# Mutations in a nanobody designed against a Bosea DUF3297 family protein

The target is a DUF3297 family protein from Bosea, possibly one domain of it: MTETLPDRLSSNPNSPFYNEELLAKDIGVRFKGAEKTNVEEYCVSEGWVRLTAGNAKDRHGNPMTIKLKGTVEPYFRKAD

The starting binder is a nanobody (VHH), numbered sequentially along its chain: QVQLQESGGGLVQPGGSLRLSCAASGDVSSIKKVGWYRQSPGKQRELVATITKDGITNHVYSVKGRFTISRENAKNAWYLQMNSLKPEDTGVYYCHAGIGITRSSWGQGTQVTVSS

Computed backbone of the complex, before any changes:
Amino acid sequence: MTETLPDRLSSNPNSPFYNEELLAKDIGVRFKGAEKTNVEEYCVSEGWVRLTAGNAKDRHGNPMTIKLKGTVEPYFRKAD
Amino acid sequence: QVQLQESGGGLVQPGGSLRLSCAASGDVSSIKKVGWYRQSPGKQRELVATITKDGITNHVYSVKGRFTISRENAKNAWYLQMNSLKPEDTGVYYCHAGIGITRSSWGQGTQVTVSS
Repeated sequence: MTETLPDRLSSNPNSPFYNEELLAKDIGVRFKGAEKTNVEEYCVSEGWVRLTAGNAKDRHGNPMTIKLKGTVEPYFRKAD
Repeated sequence: QVQLQESGGGLVQPGGSLRLSCAASGDVSSIKKVGWYRQSPGKQRELVATITKDGITNHVYSVKGRFTISRENAKNAWYLQMNSLKPEDTGVYYCHAGIGITRSSWGQGTQVTVSS
């Protein structure tokens, strides 16, 4: 079976879009044609990414995030 | 970024026990989940157990009741206690830190051999 990336994926274990199997693979995300390295969640059909916002943390010590609208292309990085 | 170092592997008789350790350095506050994986000869790397930042654990069926994943909060270290070891548990054990969708870290692996 060919493994594909879903329309939406979250790195938050409490999210319904969390997927341990996929997140253990080497995943890249291009946003507006540029590689992003701080992606916490994406959605292709709605056209957004959620990124960490610098070093800011909430009151529970979790990274604060921001949501940016634009074209999203998730992909598997090759293990070459 | 996050660096991981495994230790605690070795040769043990069937029925024996080992405790694997995974020590993290770097941006450890960014880690959302740690998992132990293993790779047996001729097989693909497979999940063994996970523990979330909030302490929620999961273990695959083949190790339930025998293996326990845990975390030592003060040391940024994770452990896999392996009891009642079987020859089929032989393999290289890796820890994995999930940070974000595009960011994760793997350790170098520690060999576990269960043999008479």

All structures and binding effects described here are model predictions, not experimental findings.

Design 1. If T102R were made in the starting binder, binding would probably be severely compromised. Thr102, in CDR3, lies against target Gly28, Val29, Thr37 and Val39. It hydrogen-bonds to the backbone of target Thr37, and its own backbone bonds to target Arg77. The mutant has no reliable predicted pose, perhaps because arginine cannot reproduce the close fit of a small hydroxyl-bearing residue. The starting binder remains the best design so far.

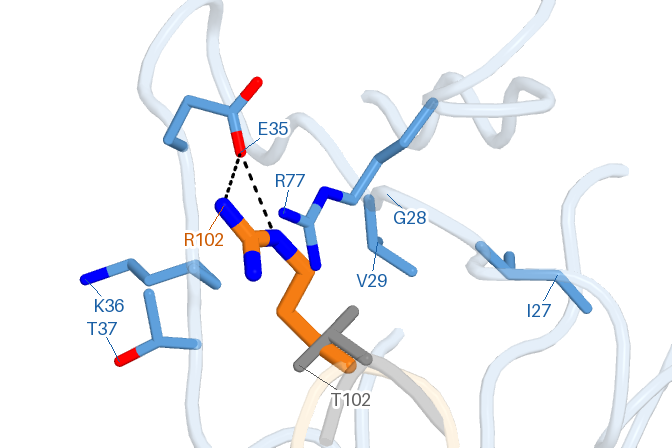
T102R is shown with target Gly28, Val29, Thr37 and Arg77, with the old side chain gray, the new one orange and the target residues blue. Each close-up shows one of several predicted models, with close polar atoms joined by dashes; the text follows the consensus of the predictions, so the two can differ.

Design 2. Consider D54G. Relative to the starting binder, predicted affinity is sharply lowered. Asp54, in CDR2, only grazes target Asn14, yet the glycine variant cannot be placed with confidence. So slight a contact does not explain the loss, although glycine might loosen the loop. Asp54 is retained.

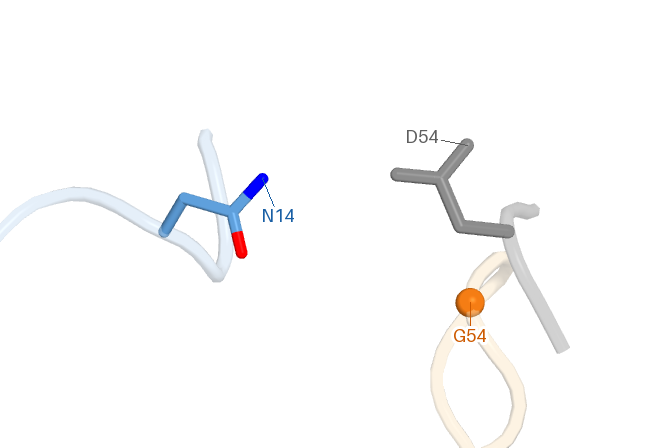
D54G is shown near target Asn14.

Design 3. With I99N+R103K, the binder is expected to bind much less tightly. Within CDR3, Ile99 brushes target Ser11 and Glu40, while Arg103 rests on target Thr37 and hydrogen-bonds to its backbone. Asparagine makes position 99 polar, and lysine keeps the charge at 103 but loses the guanidinium group. No dependable pose emerges, and either mutation could be responsible. Neither is kept.

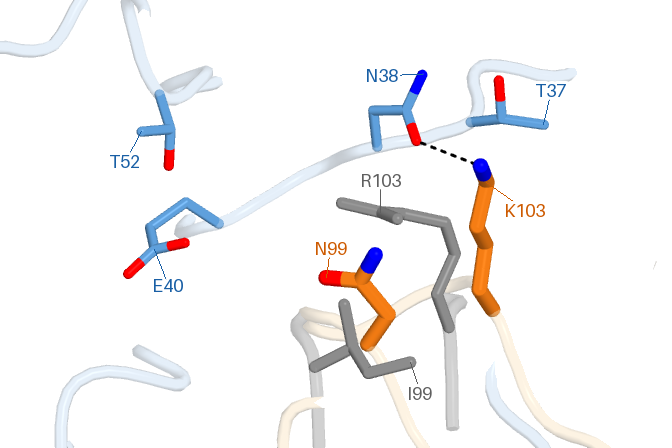
I99N+R103K is shown with target Thr37, Asn38 and Glu40.

Design 4. If I101L were made, predicted binding would be greatly weakened. Ile101, in CDR3, nests among target Leu9, Ser10, Leu23, Ile27, Val39, Glu40, Glu41 and Tyr42, and forms a backbone-to-backbone hydrogen bond with Val39. Leucine is the same size but branches one carbon farther out. Its pose is uncertain, suggesting that this largely strand-lined pocket selects for shape as well as hydrophobicity. Ile101 stays.

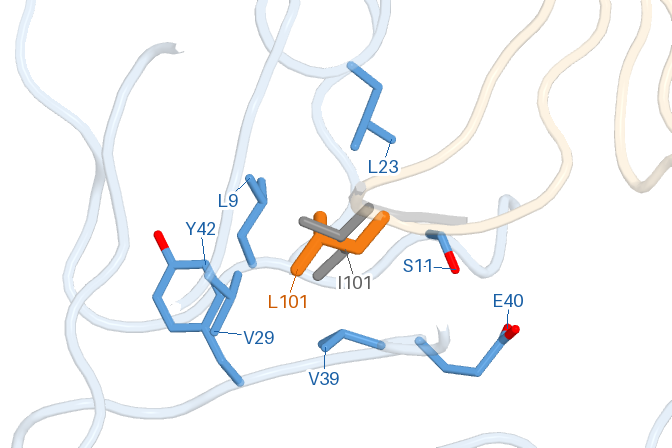
I101L is shown among target Leu9, Leu23, Val39 and Tyr42.

Design 5. Consider T102M. Computed affinity falls far below that of the starting binder. Methionine is flexible and could in principle suit target Val29 and Val39, but it lacks the hydroxyl with which threonine can bond to the target Thr37 backbone. No convincing pose is found, and the mutation is discarded.

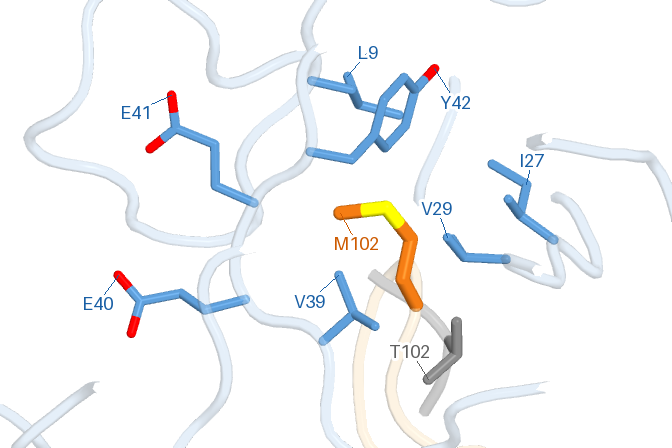
T102M is shown with target Ile27, Val29 and Val39.

Design 6. With T102L, the binder is expected to bind far more weakly, and its placement is unresolved. Like arginine and methionine, leucine is larger than threonine and has no hydroxyl. The three results suggest that added bulk does not make up for threonine's fit and its bond to target Thr37. The starting binder is still the best design so far.

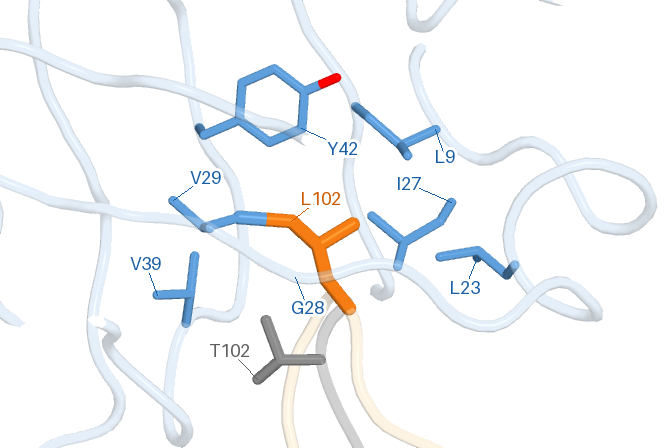
T102L is shown with target Ile27, Gly28, Val29 and Val39.

Design 7. If G98V were made, binding would probably be improved. Gly98, in CDR3, has no persistent contact with the target, whereas valine reaches Leu23 in a target helix. Binder Lys33 also gains contact with target Pro13. Valine plausibly covers a hydrophobic surface that glycine leaves open, and may stiffen the loop. This becomes the best design so far.

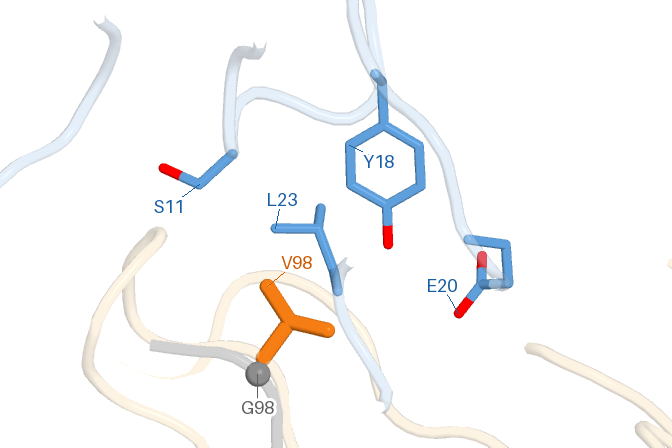
G98V is shown with target Tyr18, Glu20 and Leu23.

Design 8. Consider T102R, now alongside Val98. Relative to the best design so far, predicted affinity is lowered. Arg102 forms a salt bridge with target Glu35 and lies against Thr37 and Arg77, the last of which shares its positive charge. Both of threonine's hydrogen bonds disappear, as do its contacts with target Gly28, Val29 and Val39, and binder Ile101 loses target Ser10. The salt bridge apparently does not repay these costs, so Thr102 stays.

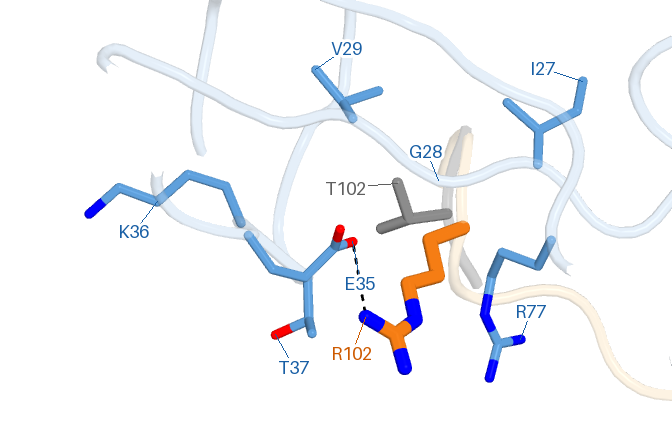
T102R is shown with target Val29, Glu35, Thr37 and Arg77.

Design 9. With V98A, the binder is expected to bind much less tightly, and no trustworthy pose is obtained. Alanine's methyl group is probably too short to cover target Leu23 as valine does. That does not fully explain the size of the loss, since the starting binder has a defined pose with glycine here. Val98 is retained.

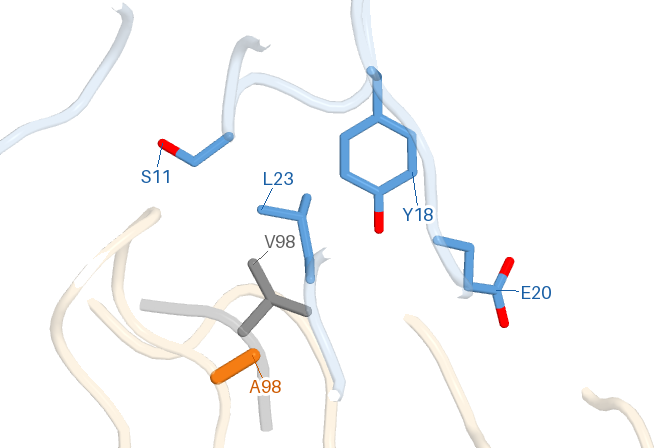
V98A is shown with target Tyr18, Glu20 and Leu23.

Design 10. If R103Q were made, binding would probably be about the same. In the best design so far, Arg103 makes only a glancing contact with target Thr37, and glutamine makes an equally faint one with target Asn38. A positive charge thus seems dispensable at this position. The mutation is not carried forward.

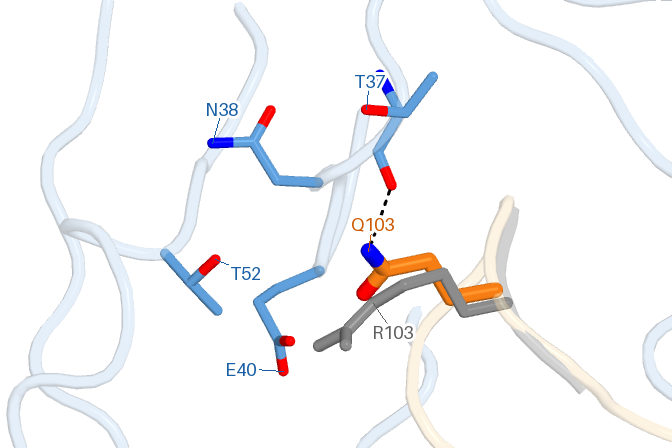
R103Q is shown with target Thr37, Asn38 and Glu40.

Design 11. Consider K33F. Modelled affinity is greatly lowered. Lys33, in CDR1, lies along target Pro13, Tyr18 and Glu20 and forms a salt bridge with Glu20. Phenylalanine touches target Tyr18, Glu20 and Leu23 but cannot pair with a charge. Binder Thr50 gains a hydrogen bond to Glu20, while binder Lys32 loses its packing against target Ser11 and Pro13. The missing salt bridge is a likely cause, and Lys33 stays.

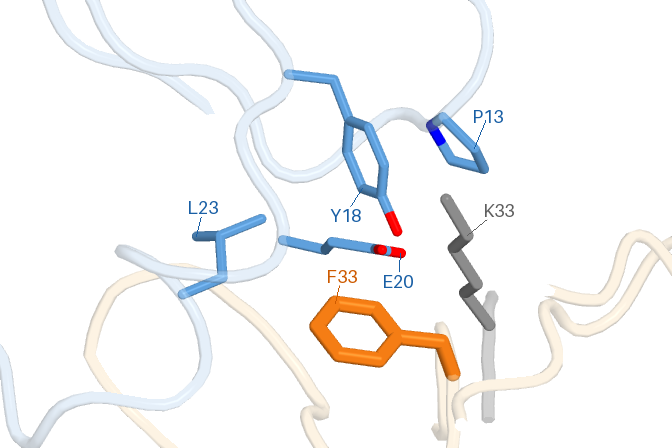
K33F is shown with target Pro13, Tyr18, Glu20 and Leu23.

Design 12. With S29N, the binder is expected to bind about as tightly as before. Ser29, in CDR1, just reaches target Lys57, and asparagine makes no lasting contact. Exchanging small polar residues at the rim of the interface appears to matter little. Ser29 is kept.

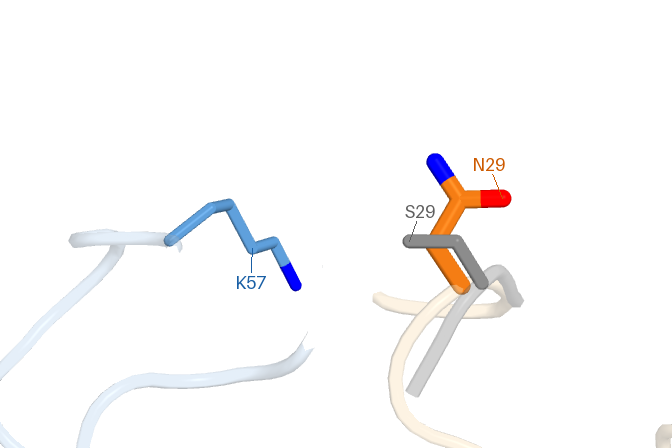
S29N is shown near target Lys57.

Design 13. If G100N+T102R were made, binding would probably be improved. Gly100, in CDR3, only skims target Ser11, Val39 and Glu40, whereas asparagine settles against Val39 and Glu40 and hydrogen-bonds to the target Thr37 backbone. Arg102 again pairs with target Glu35 while lying against Thr37 and the like-charged Arg77. Binder Lys32 loses a hydrogen bond to target Ser11. Since T102R alone is unfavorable in design 8, Asn100 makes the difference in this setting, plausibly by taking over threonine's bond to Thr37. G100N is not tested alone, so the value of Arg102 remains open. Both mutations join Val98 in the best design so far.

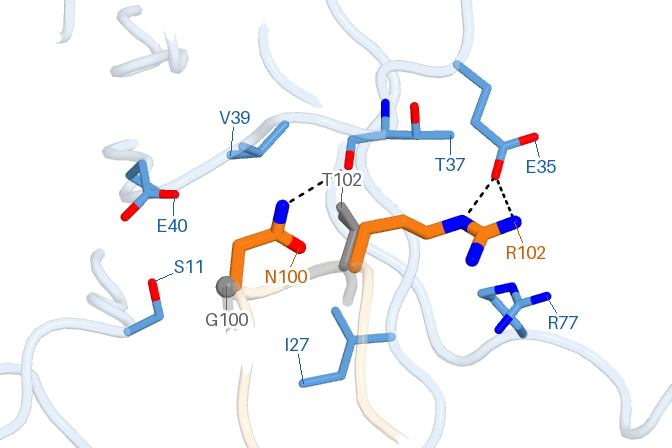
G100N+T102R is shown with target Glu35, Thr37, Val39, Glu40 and Arg77.

Design 14. Consider S104N. Relative to the best design so far, predicted affinity is raised. Ser104, in CDR3, is in marginal contact with target Leu23 and Lys25. The longer asparagine hydrogen-bonds to the backbone of both and rests on target Ala24, while binder framework residues Tyr37 and Trp106 lose their packing against Ala24. The amide seems well suited to exposed backbone where the target helix gives way to a loop. S104N is carried forward.

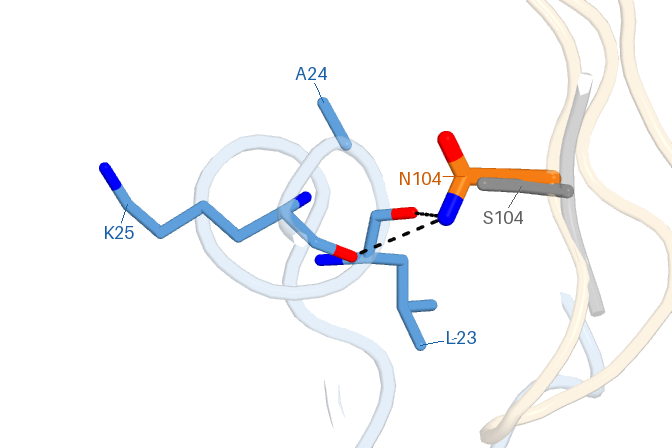
S104N is shown with target Leu23, Ala24 and Lys25.

Design 15. With I101Y, the binder is expected to bind far less tightly. Ile101 still fills the pocket lined by target Leu9, Ile27, Val39 and Tyr42, and keeps its backbone bond to Val39. The tyrosine variant has no credible pose, probably because a large, rigid ring cannot fit a site that already discriminates against leucine. The mutation is dropped.

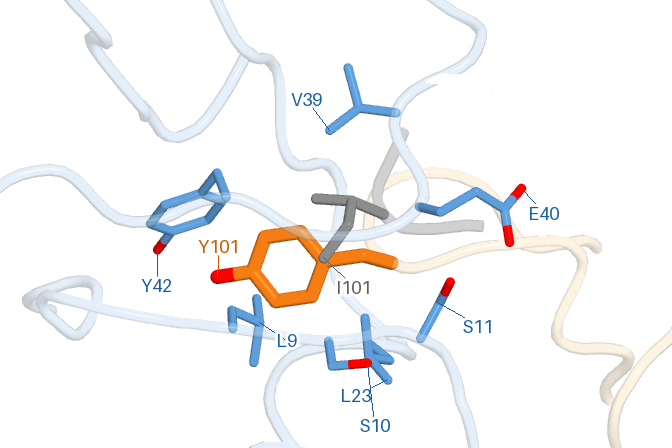
I101Y is overlaid on the earlier design's pose, with target Leu9, Leu23, Val39 and Tyr42.

Design 16. If K33I were made, binding would probably be strongly compromised. Isoleucine keeps contact with target Tyr18 but gives up Pro13 and the salt bridge to Glu20. Binder Tyr37, Leu47 and Ile101 gain contacts with target Ala24, Glu20 and Leu23, respectively, while binder Asn104 loses its packing on Ala24. As with phenylalanine, new packing apparently cannot replace the charge pair. Lys33 is retained.

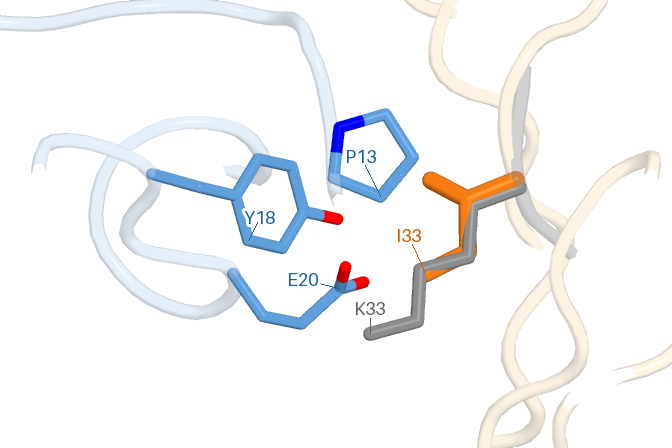
K33I is shown with target Pro13, Tyr18 and Glu20.

Design 17. Consider I99V. Computed affinity is neither appreciably raised nor lowered. Both residues are hydrophobic and branched at the beta carbon, and both make only fleeting contact with target Ser11 and Glu40. Isoleucine's extra carbon appears to add little. The best design so far is unchanged.

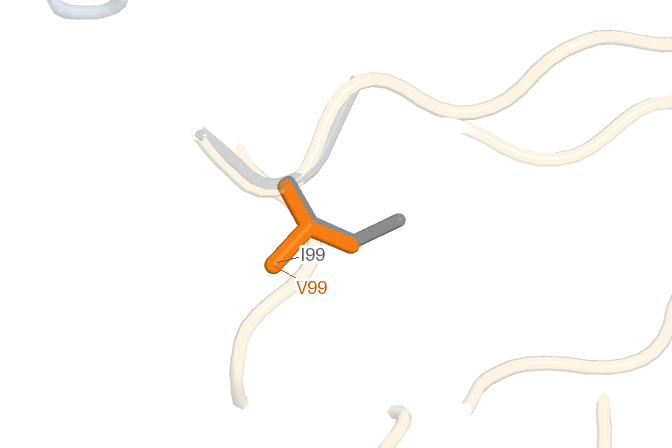
I99V is shown with no target residue near enough to be drawn.

Design 18. With I101N+R103H, the binder is expected to bind much more weakly, and its pose is in doubt. Asparagine would put a polar amide among target Leu9, Ile27 and Val39, while histidine replaces an arginine that hardly reaches target Thr37. Earlier results make position 101 the likelier cause, but the two mutations are not separated. Neither is kept.

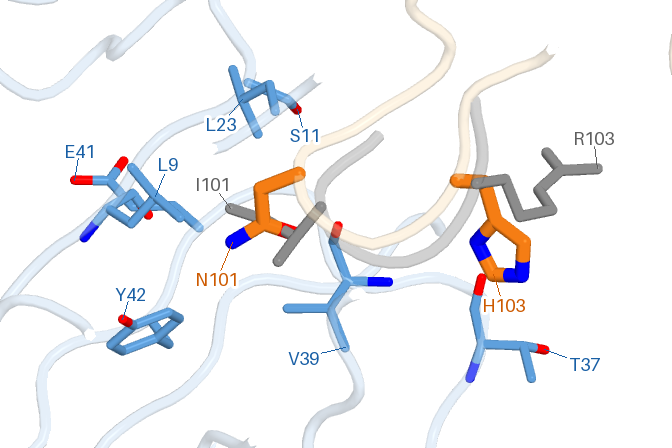
I101N+R103H is overlaid on the earlier design's pose, with target Leu9, Thr37, Val39 and Tyr42.

Design 19. If K32T+I101V were made, predicted binding would be severely weakened. Lys32, in CDR1, lies against target Ser11 and Pro13 and forms a salt bridge with target Glu40. Threonine loses the bridge and scarcely reaches the other two. Val101 keeps the backbone bond to target Val39 and contacts with Leu9, Ser10 and Tyr42, and adds Leu23, but loses Ile27, Glu40 and Glu41. Binder Tyr37 gains a hydrogen bond to target Glu20. The lost charge, an underfilled pocket or both may be responsible, and neither mutation is adopted.

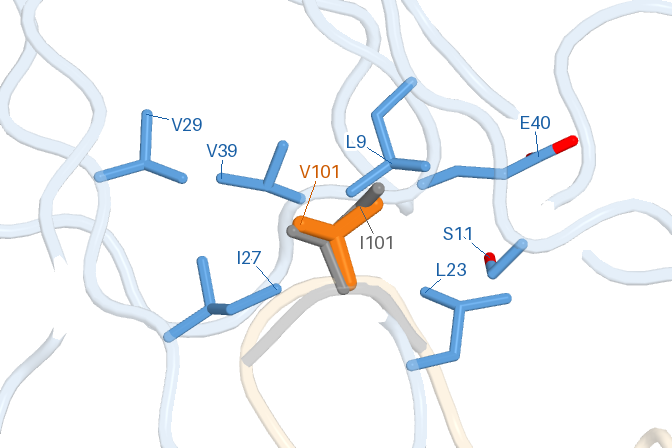
I101V is shown among target Leu9, Leu23, Ile27, Val39 and Glu40.

The best design overall is design 14, which carries G98V+G100N+T102R+S104N. It has a confidently modelled interface and is predicted to bind far better than the starting binder.

Its sequence is: QVQLQESGGGLVQPGGSLRLSCAASGDVSSIKKVGWYRQSPGKQRELVATITKDGITNHVYSVKGRFTISRENAKNAWYLQMNSLKPEDTGVYYCHAVINIRRNSWGQGTQVTVSS

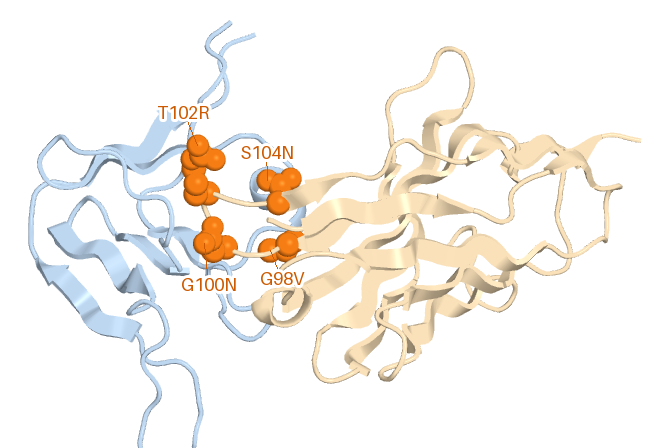
The whole final complex is shown with the target pale blue, the binder pale orange and the side chains that differ from the start as orange spheres.

For this target, the predictions favor a CDR3 anchored by isoleucine at binder position 101, filling the pocket of target Leu9, Ile27, Val39 and Tyr42 and bonding to the Val39 backbone. Around it, they favor valine at 98 to cover target Leu23, and asparagines at 100 and 104 to bond to the target backbone at Thr37 and at Leu23 and Lys25. Position 102 suits threonine, or arginine paired with target Glu35 when Asn100 supplies the bond to Thr37.

In CDR1, the predictions favor Lys33 opposite target Glu20 and, less certainly, Lys32 opposite target Glu40. Binder Thr52 on target Pro13, and binder His96 and Trp106 at target Ala24, complete the interface but are not varied. Conservative mutations are tolerated at binder positions 29, 99 and 103. The predictions argue against reshaping the side chain at 101, shrinking Val98, replacing Lys33 with a hydrophobic residue, placing glycine at 54, or enlarging Thr102 without another bond to the target Thr37 backbone.